Client: How does a binder cover exposed aromatic and aliphatic side chains while accommodating the arginines and lysines around them? That is the problem at this mostly helical site on a bacterial protein, Large polyvalent protein-associated domain-containing protein.

The target sequence is: MIPYQTKSKKLSGTSYGEVMRNAFAVYDEVKKKTKRRPYIRSAYFKKDKVFFDYFREHLFQKLPKERVRRLKYFKAACELVKNSKLGPIEKIESFEKKEVLYRFSGLTAEKDLFYIQIKEDRKKRLYFMSCFPETK

The starting minibinder is: MDPEVLELMSRLSPADRAEQMDTLKNVKRFFRAMAPGGDDDEDDDGPISPEDWKKLQVQSIAEKLELLAQQ

Consultant: The binder's second helix lies across target Tyr16, Met20, Phe24 and Tyr27, while its third helix meets target Phe60, Pro64 and Lys65. Every structure and binding outcome here is computed, not measured. Each candidate is compared with the parent, meaning the best design so far.

Client: What does Ala33Phe do in the binder's second helix?

Consultant: It ranks worse. Alanine sits against target Phe24 and Tyr27, and its backbone hydrogen-bonds to target Lys31. The candidate has no reliable placement, so crowding by the new ring is only a possibility.

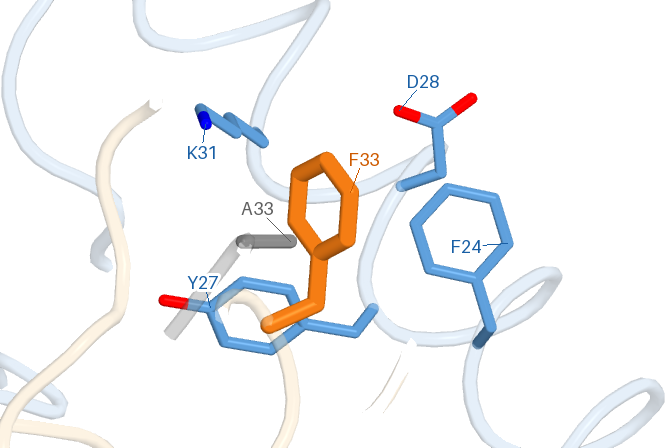
Ala33Phe is overlaid on the parent's pose, with the old side chain gray, the new one orange, and target Phe24, Tyr27, Asp28 and Lys31 blue. Each close-up shows one of several predicted models, with close polar atoms joined by dashes; only those that persist from model to model count as bonds in the text.

Client: And Val27Ala, in the same helix?

Consultant: Predicted affinity decreases. Valine touches target Tyr16 and Met20, and a lone methyl group probably covers them less well, though the new arrangement is uncertain.

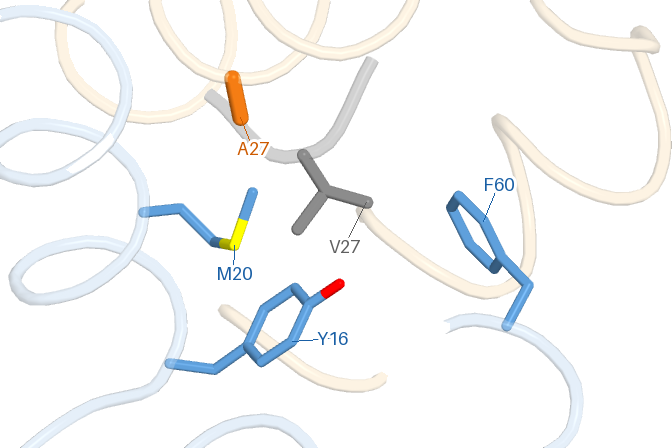
Val27Ala is shown with target Tyr16, Met20 and Phe60.

Client: How does Met34Phe fare?

Consultant: The calculation disfavors it. At the end of the second helix, methionine fits among target Tyr27, Phe55 and Arg56. No dependable pose emerges for phenylalanine, whose rigid ring may not follow the path of a flexible chain.

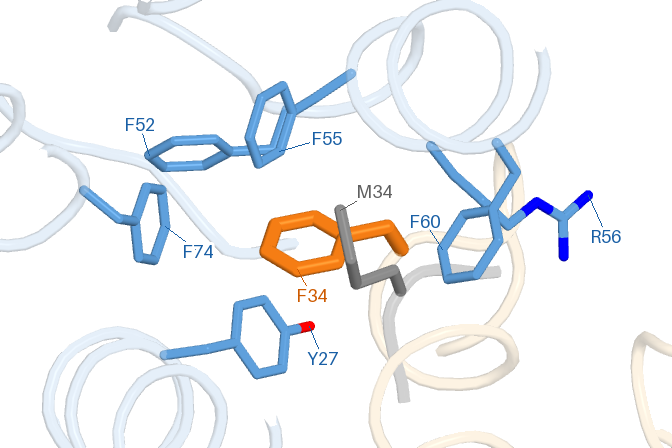
Met34Phe appears among target Tyr27, Phe55, Arg56 and their neighbors.

Client: What about Thr23Leu, earlier in that helix?

Consultant: It is a predicted loss. Threonine lies against target Tyr16 and Gly17, where the absence of a glycine side chain allows a close approach. Leucine may be too large, but its position is unresolved.

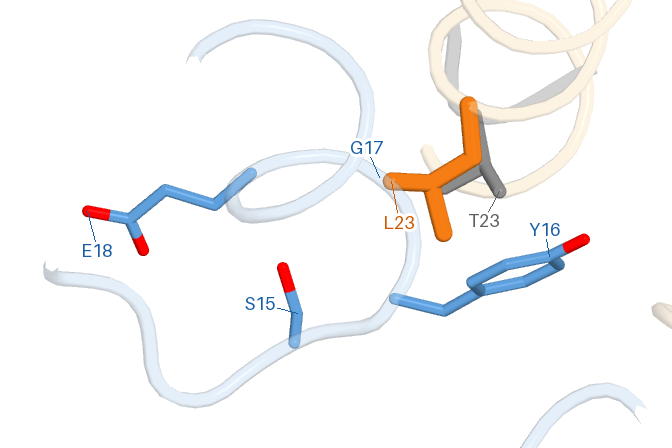
Thr23Leu is overlaid on the parent's pose beside target Tyr16 and Gly17.

Client: Suppose the change is Arg29Tyr?

Consultant: That ranks worse. This second-helix arginine rests on target Phe24. Tyrosine could in principle pair with that ring, but the prediction offers no trustworthy geometry to explain the result.

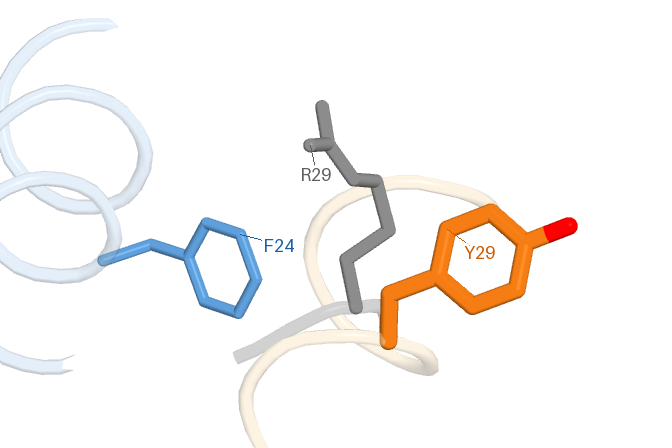
Arg29Tyr is shown with target Phe24.

Client: What happens with Asp39Gln, in the binder's loop?

Consultant: Predicted affinity decreases. Aspartate only grazes target Arg36, and the candidate cannot be placed with confidence. The contacts leave this loss unexplained.

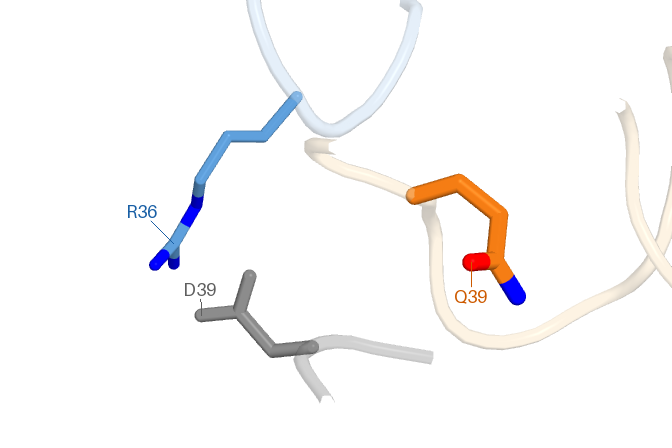
Asp39Gln is superimposed on the parent's pose near target Arg36.

Client: And Leu56Gln, in the third helix?

Consultant: It is disfavored by the calculation. Leucine covers target Phe60, for which a polar amide is presumably a poorer partner. How the candidate would sit is unclear.

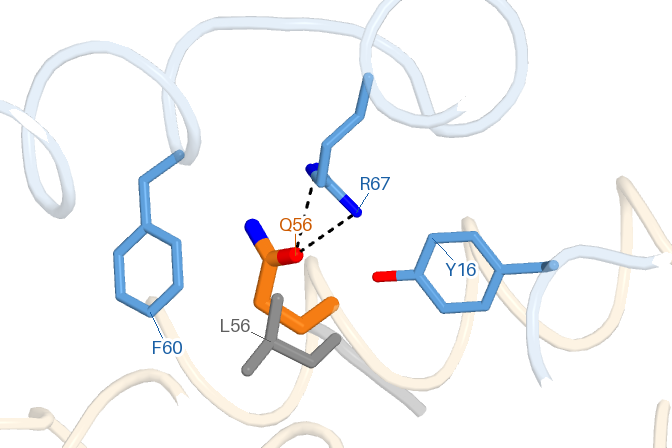
Leu56Gln appears with target Tyr16, Phe60 and Arg67.

Client: What does Gln59Leu do, a turn further along?

Consultant: It ranks below the parent. Glutamine touches target Pro64 and hydrogen-bonds to target Arg67. Leucine's side chain cannot make that bond, a plausible cost, although its pose is uncertain.

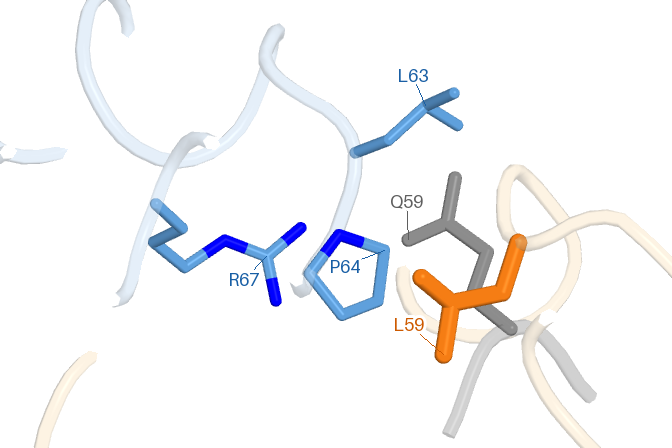
Gln59Leu is overlaid on the parent's pose near target Leu63, Pro64 and Arg67.

Client: How about Leu56Met?

Consultant: This is a predicted loss, with no settled pose. Since methionine and glutamine both fall short, the contact with target Phe60 may depend on leucine's branched shape as well as its nonpolar character.

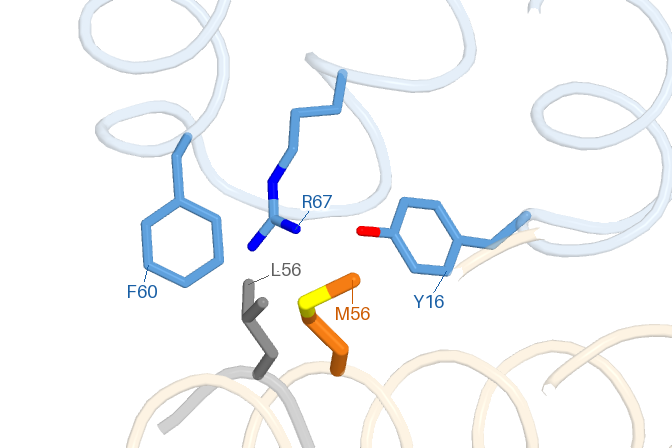
Leu56Met appears with target Tyr16, Phe60 and Arg67.

Client: Back in the second helix, what of Phe30Leu?

Consultant: The modelled interface deteriorates. Phenylalanine nestles among target Met20, Ala23, Phe24, Tyr27 and Leu71. Leucine probably underfills this hydrophobic hollow, though no reliable structure confirms that.

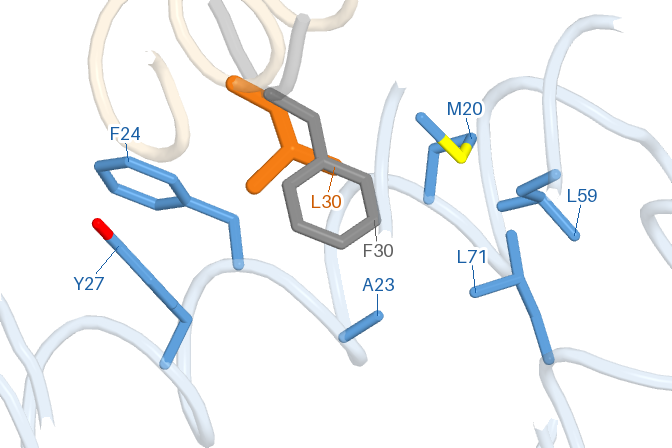
Phe30Leu is shown among target Met20, Ala23, Phe24, Tyr27, Leu59 and Leu71.

Client: And next door, Phe31Lys?

Consultant: Predicted affinity decreases. The ring lies against target Arg56 and Phe60, while the backbone hydrogen-bonds to that arginine. The candidate's placement is doubtful, but lysine may sacrifice ring packing and bring like charges together.

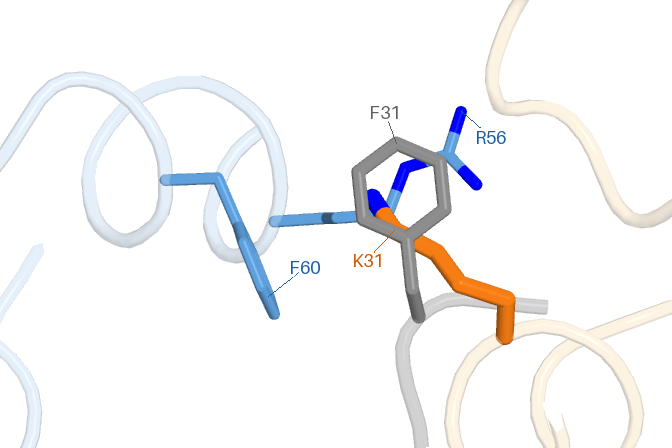
Phe31Lys is superimposed on the parent's pose beside target Arg56 and Phe60.

Client: What about Phe31Tyr?

Consultant: It ranks far better and becomes the parent. Tyrosine keeps the packing with target Arg56 and Phe60 and the backbone hydrogen bond. Elsewhere, binder Phe30 trades target Tyr27 for Leu59 and Phe60, and binder Asp45 gains a salt bridge to target Lys31. Binder Val27 loses target Met20, and binder Ala33 loses its backbone bond to target Lys31.

The added hydroxyl has no evident new partner, so local contacts do not explain the large predicted gain. A shift in how the binder sits may contribute.

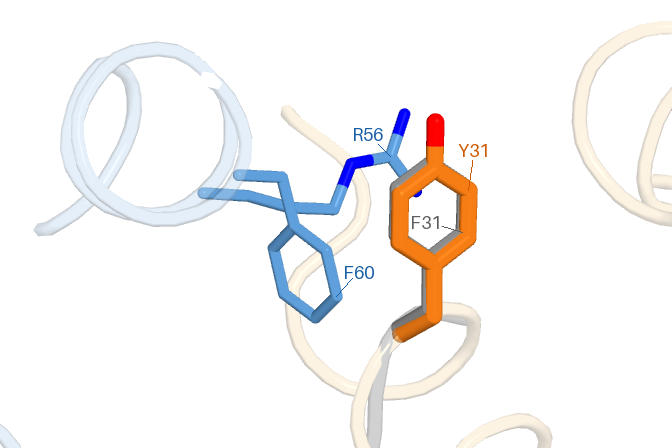
Phe31Tyr is shown beside target Arg56 and Phe60.

Client: On that parent, what does Ala35Glu do?

Consultant: It brings a large predicted loss. This loop alanine only brushes target Arg56. A salt bridge from glutamate might seem likely, but no convincing pose results, and the cause remains unclear.

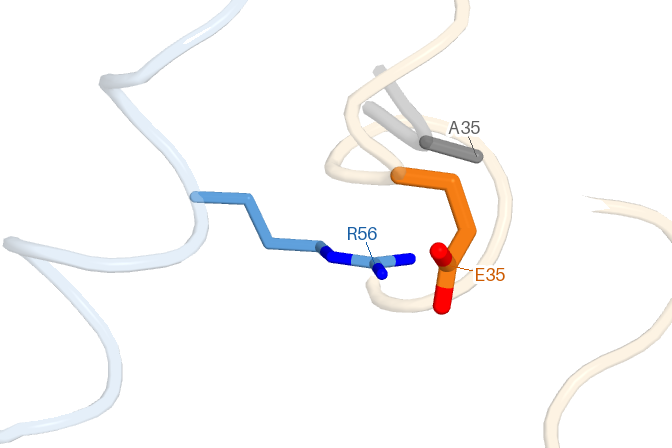
Ala35Glu is overlaid on the parent's pose near target Arg56.

Client: And Ser60Trp, in the third helix?

Consultant: It ranks far worse. Serine touches target Tyr16, whereas tryptophan also reaches target Met20, Pro64 and Val68. Meanwhile, binder Asn26 moves from target Arg21 to Gly17, binder Val27 moves from target Tyr16 to Met20, and binder Arg29 leaves target Phe24. The bulky ring seems to win its contacts by displacing the second helix.

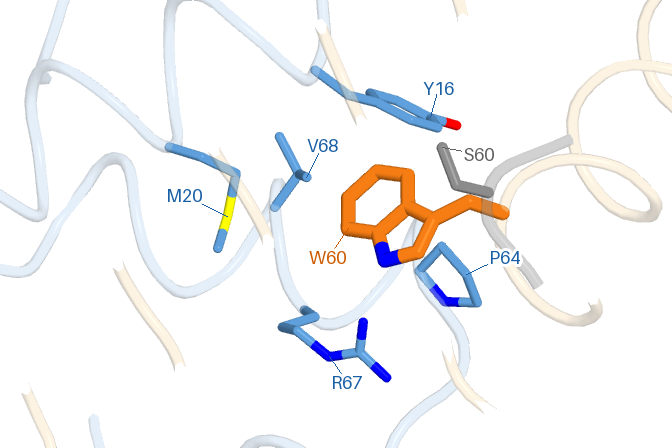
Ser60Trp appears with target Tyr16, Met20, Pro64, Arg67 and Val68.

Client: How does Asp39Ser fare?

Consultant: The calculation favors it, and it joins Phe31Tyr in the parent. Aspartate has no persistent target contact here, whereas serine's backbone hydrogen-bonds to the backbone of target Arg36. Binder Gly37 adds a backbone bond to target Asp53. Binder Val27 regains target Met20, and binder Phe30 returns to target Tyr27 from Leu59 and Phe60.

Glutamine also removes the charge yet ranks worse on the starting design, so serine's small size may be what lets the loop settle. The different parents make that comparison tentative.

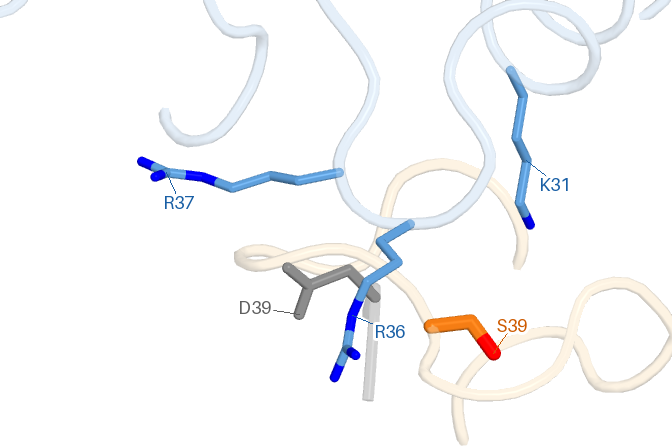
Asp39Ser is shown near target Lys31, Arg36 and Arg37.

Client: What does Met34Phe do on this parent?

Consultant: Predicted affinity decreases sharply. The ring keeps target Tyr27, Phe55 and Arg56 and adds target Phe52 and Phe74. However, binder Val27 loses target Met20, binder Phe30 shifts off target Tyr27, and binder Gly37 loses its bond to target Asp53. Losses on both parents suggest that methionine fills this pocket with less disturbance to its neighbors.

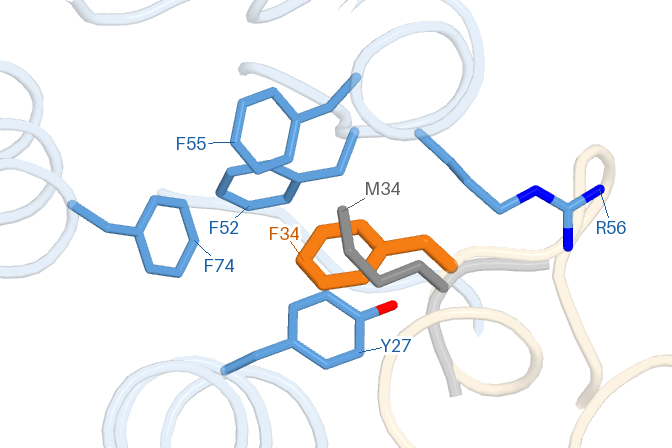
Met34Phe appears among target Tyr27, Phe52, Phe55, Arg56 and Phe74.

Client: And Ala33Ile?

Consultant: It ranks worse. Isoleucine retains target Phe24 and Tyr27 and extends to target Asp28 and Lys31, and binder Gly38 gains a backbone bond to that lysine. Yet binder Val27, Phe30 and Gly37 lose the same partners as with Met34Phe. With phenylalanine also disfavored here, a small side chain probably lets the helix lie best.

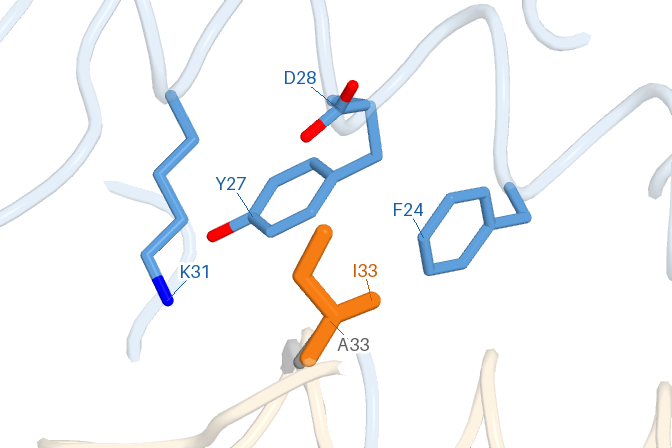
Ala33Ile is shown with target Phe24, Tyr27, Asp28 and Lys31.

Client: What about Glu63Tyr, in the third helix?

Consultant: The modelled interface improves, and the change is carried forward. Glutamate lies along target Pro64 and Lys65 and hydrogen-bonds to that lysine's backbone. Tyrosine gives up the bond, keeps the packing and reaches target Tyr16, with no contact changes elsewhere. The added aromatic contact plausibly outweighs a polar bond for which water competes.

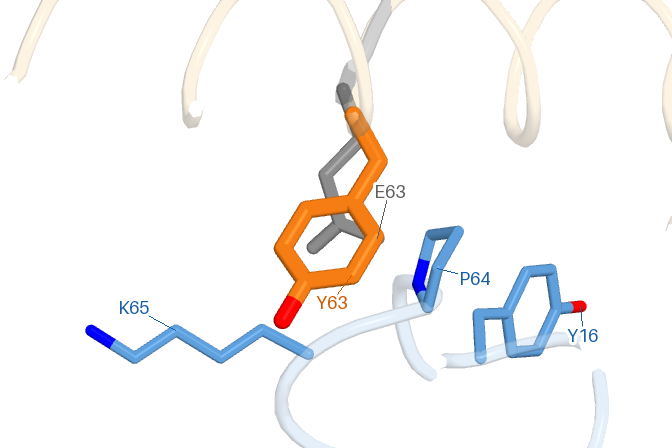
Glu63Tyr appears beside target Tyr16, Pro64 and Lys65.

Client: And Thr23His?

Consultant: It is strongly disfavored by the calculation. Threonine's fit against target Tyr16 and Gly17 gives way to an undetermined pose. As with leucine, a larger side chain may lack room so near the target backbone.

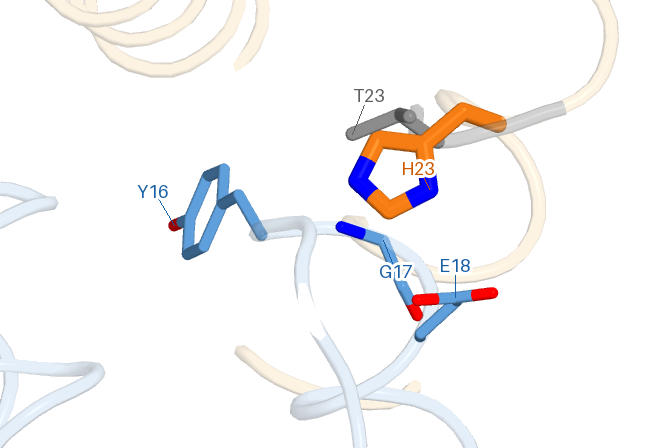
Thr23His is overlaid on the parent's pose beside target Tyr16, Gly17 and Glu18.

Client: Which candidate ranks best overall?

Consultant: The one combining Phe31Tyr, Asp39Ser and Glu63Tyr. It ranks far better than the start, and its interface is predicted with confidence.

Its sequence is: MDPEVLELMSRLSPADRAEQMDTLKNVKRFYRAMAPGGSDDEDDDGPISPEDWKKLQVQSIAYKLELLAQQ

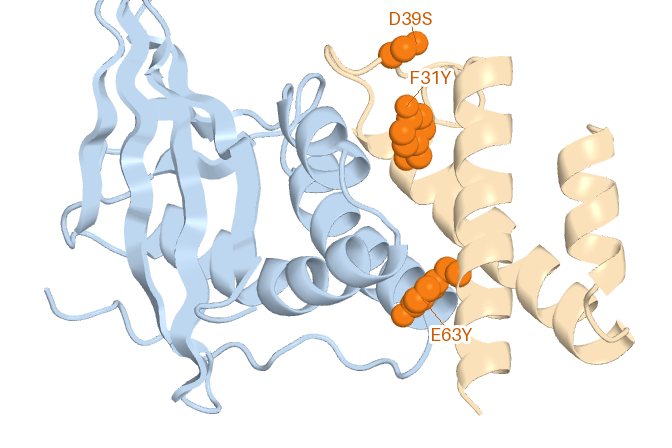
The final complex shows the target in pale blue and the binder in pale orange, with Phe31Tyr, Asp39Ser and Glu63Tyr as orange spheres.

Client: So what does this target want from a binder?

Consultant: The predictions favor a hydrophobic face on the binder's second helix: Val27 against target Tyr16 and Met20, Phe30 in the central hollow, Tyr31 against target Arg56 and Phe60, and flexible Met34 beside target Tyr27 and Phe55. Binder Thr23 and Ala33 do best left small, with Arg29 kept over target Phe24.

On the binder's third helix, they favor branched Leu56 on target Phe60, polar Gln59 bonding to target Arg67, and small Ser60 and aromatic Tyr63 at target Tyr16. In the binder's loop, they prefer alanine at 35 and serine at 39.

They argue against trimming the hydrophobic core, putting lysine at binder position 31 or glutamate at 35, and adding bulk at 23, 33, 34 or 60. A larger side chain can touch more of this target and still lower predicted affinity, apparently by pulling its neighbors out of place.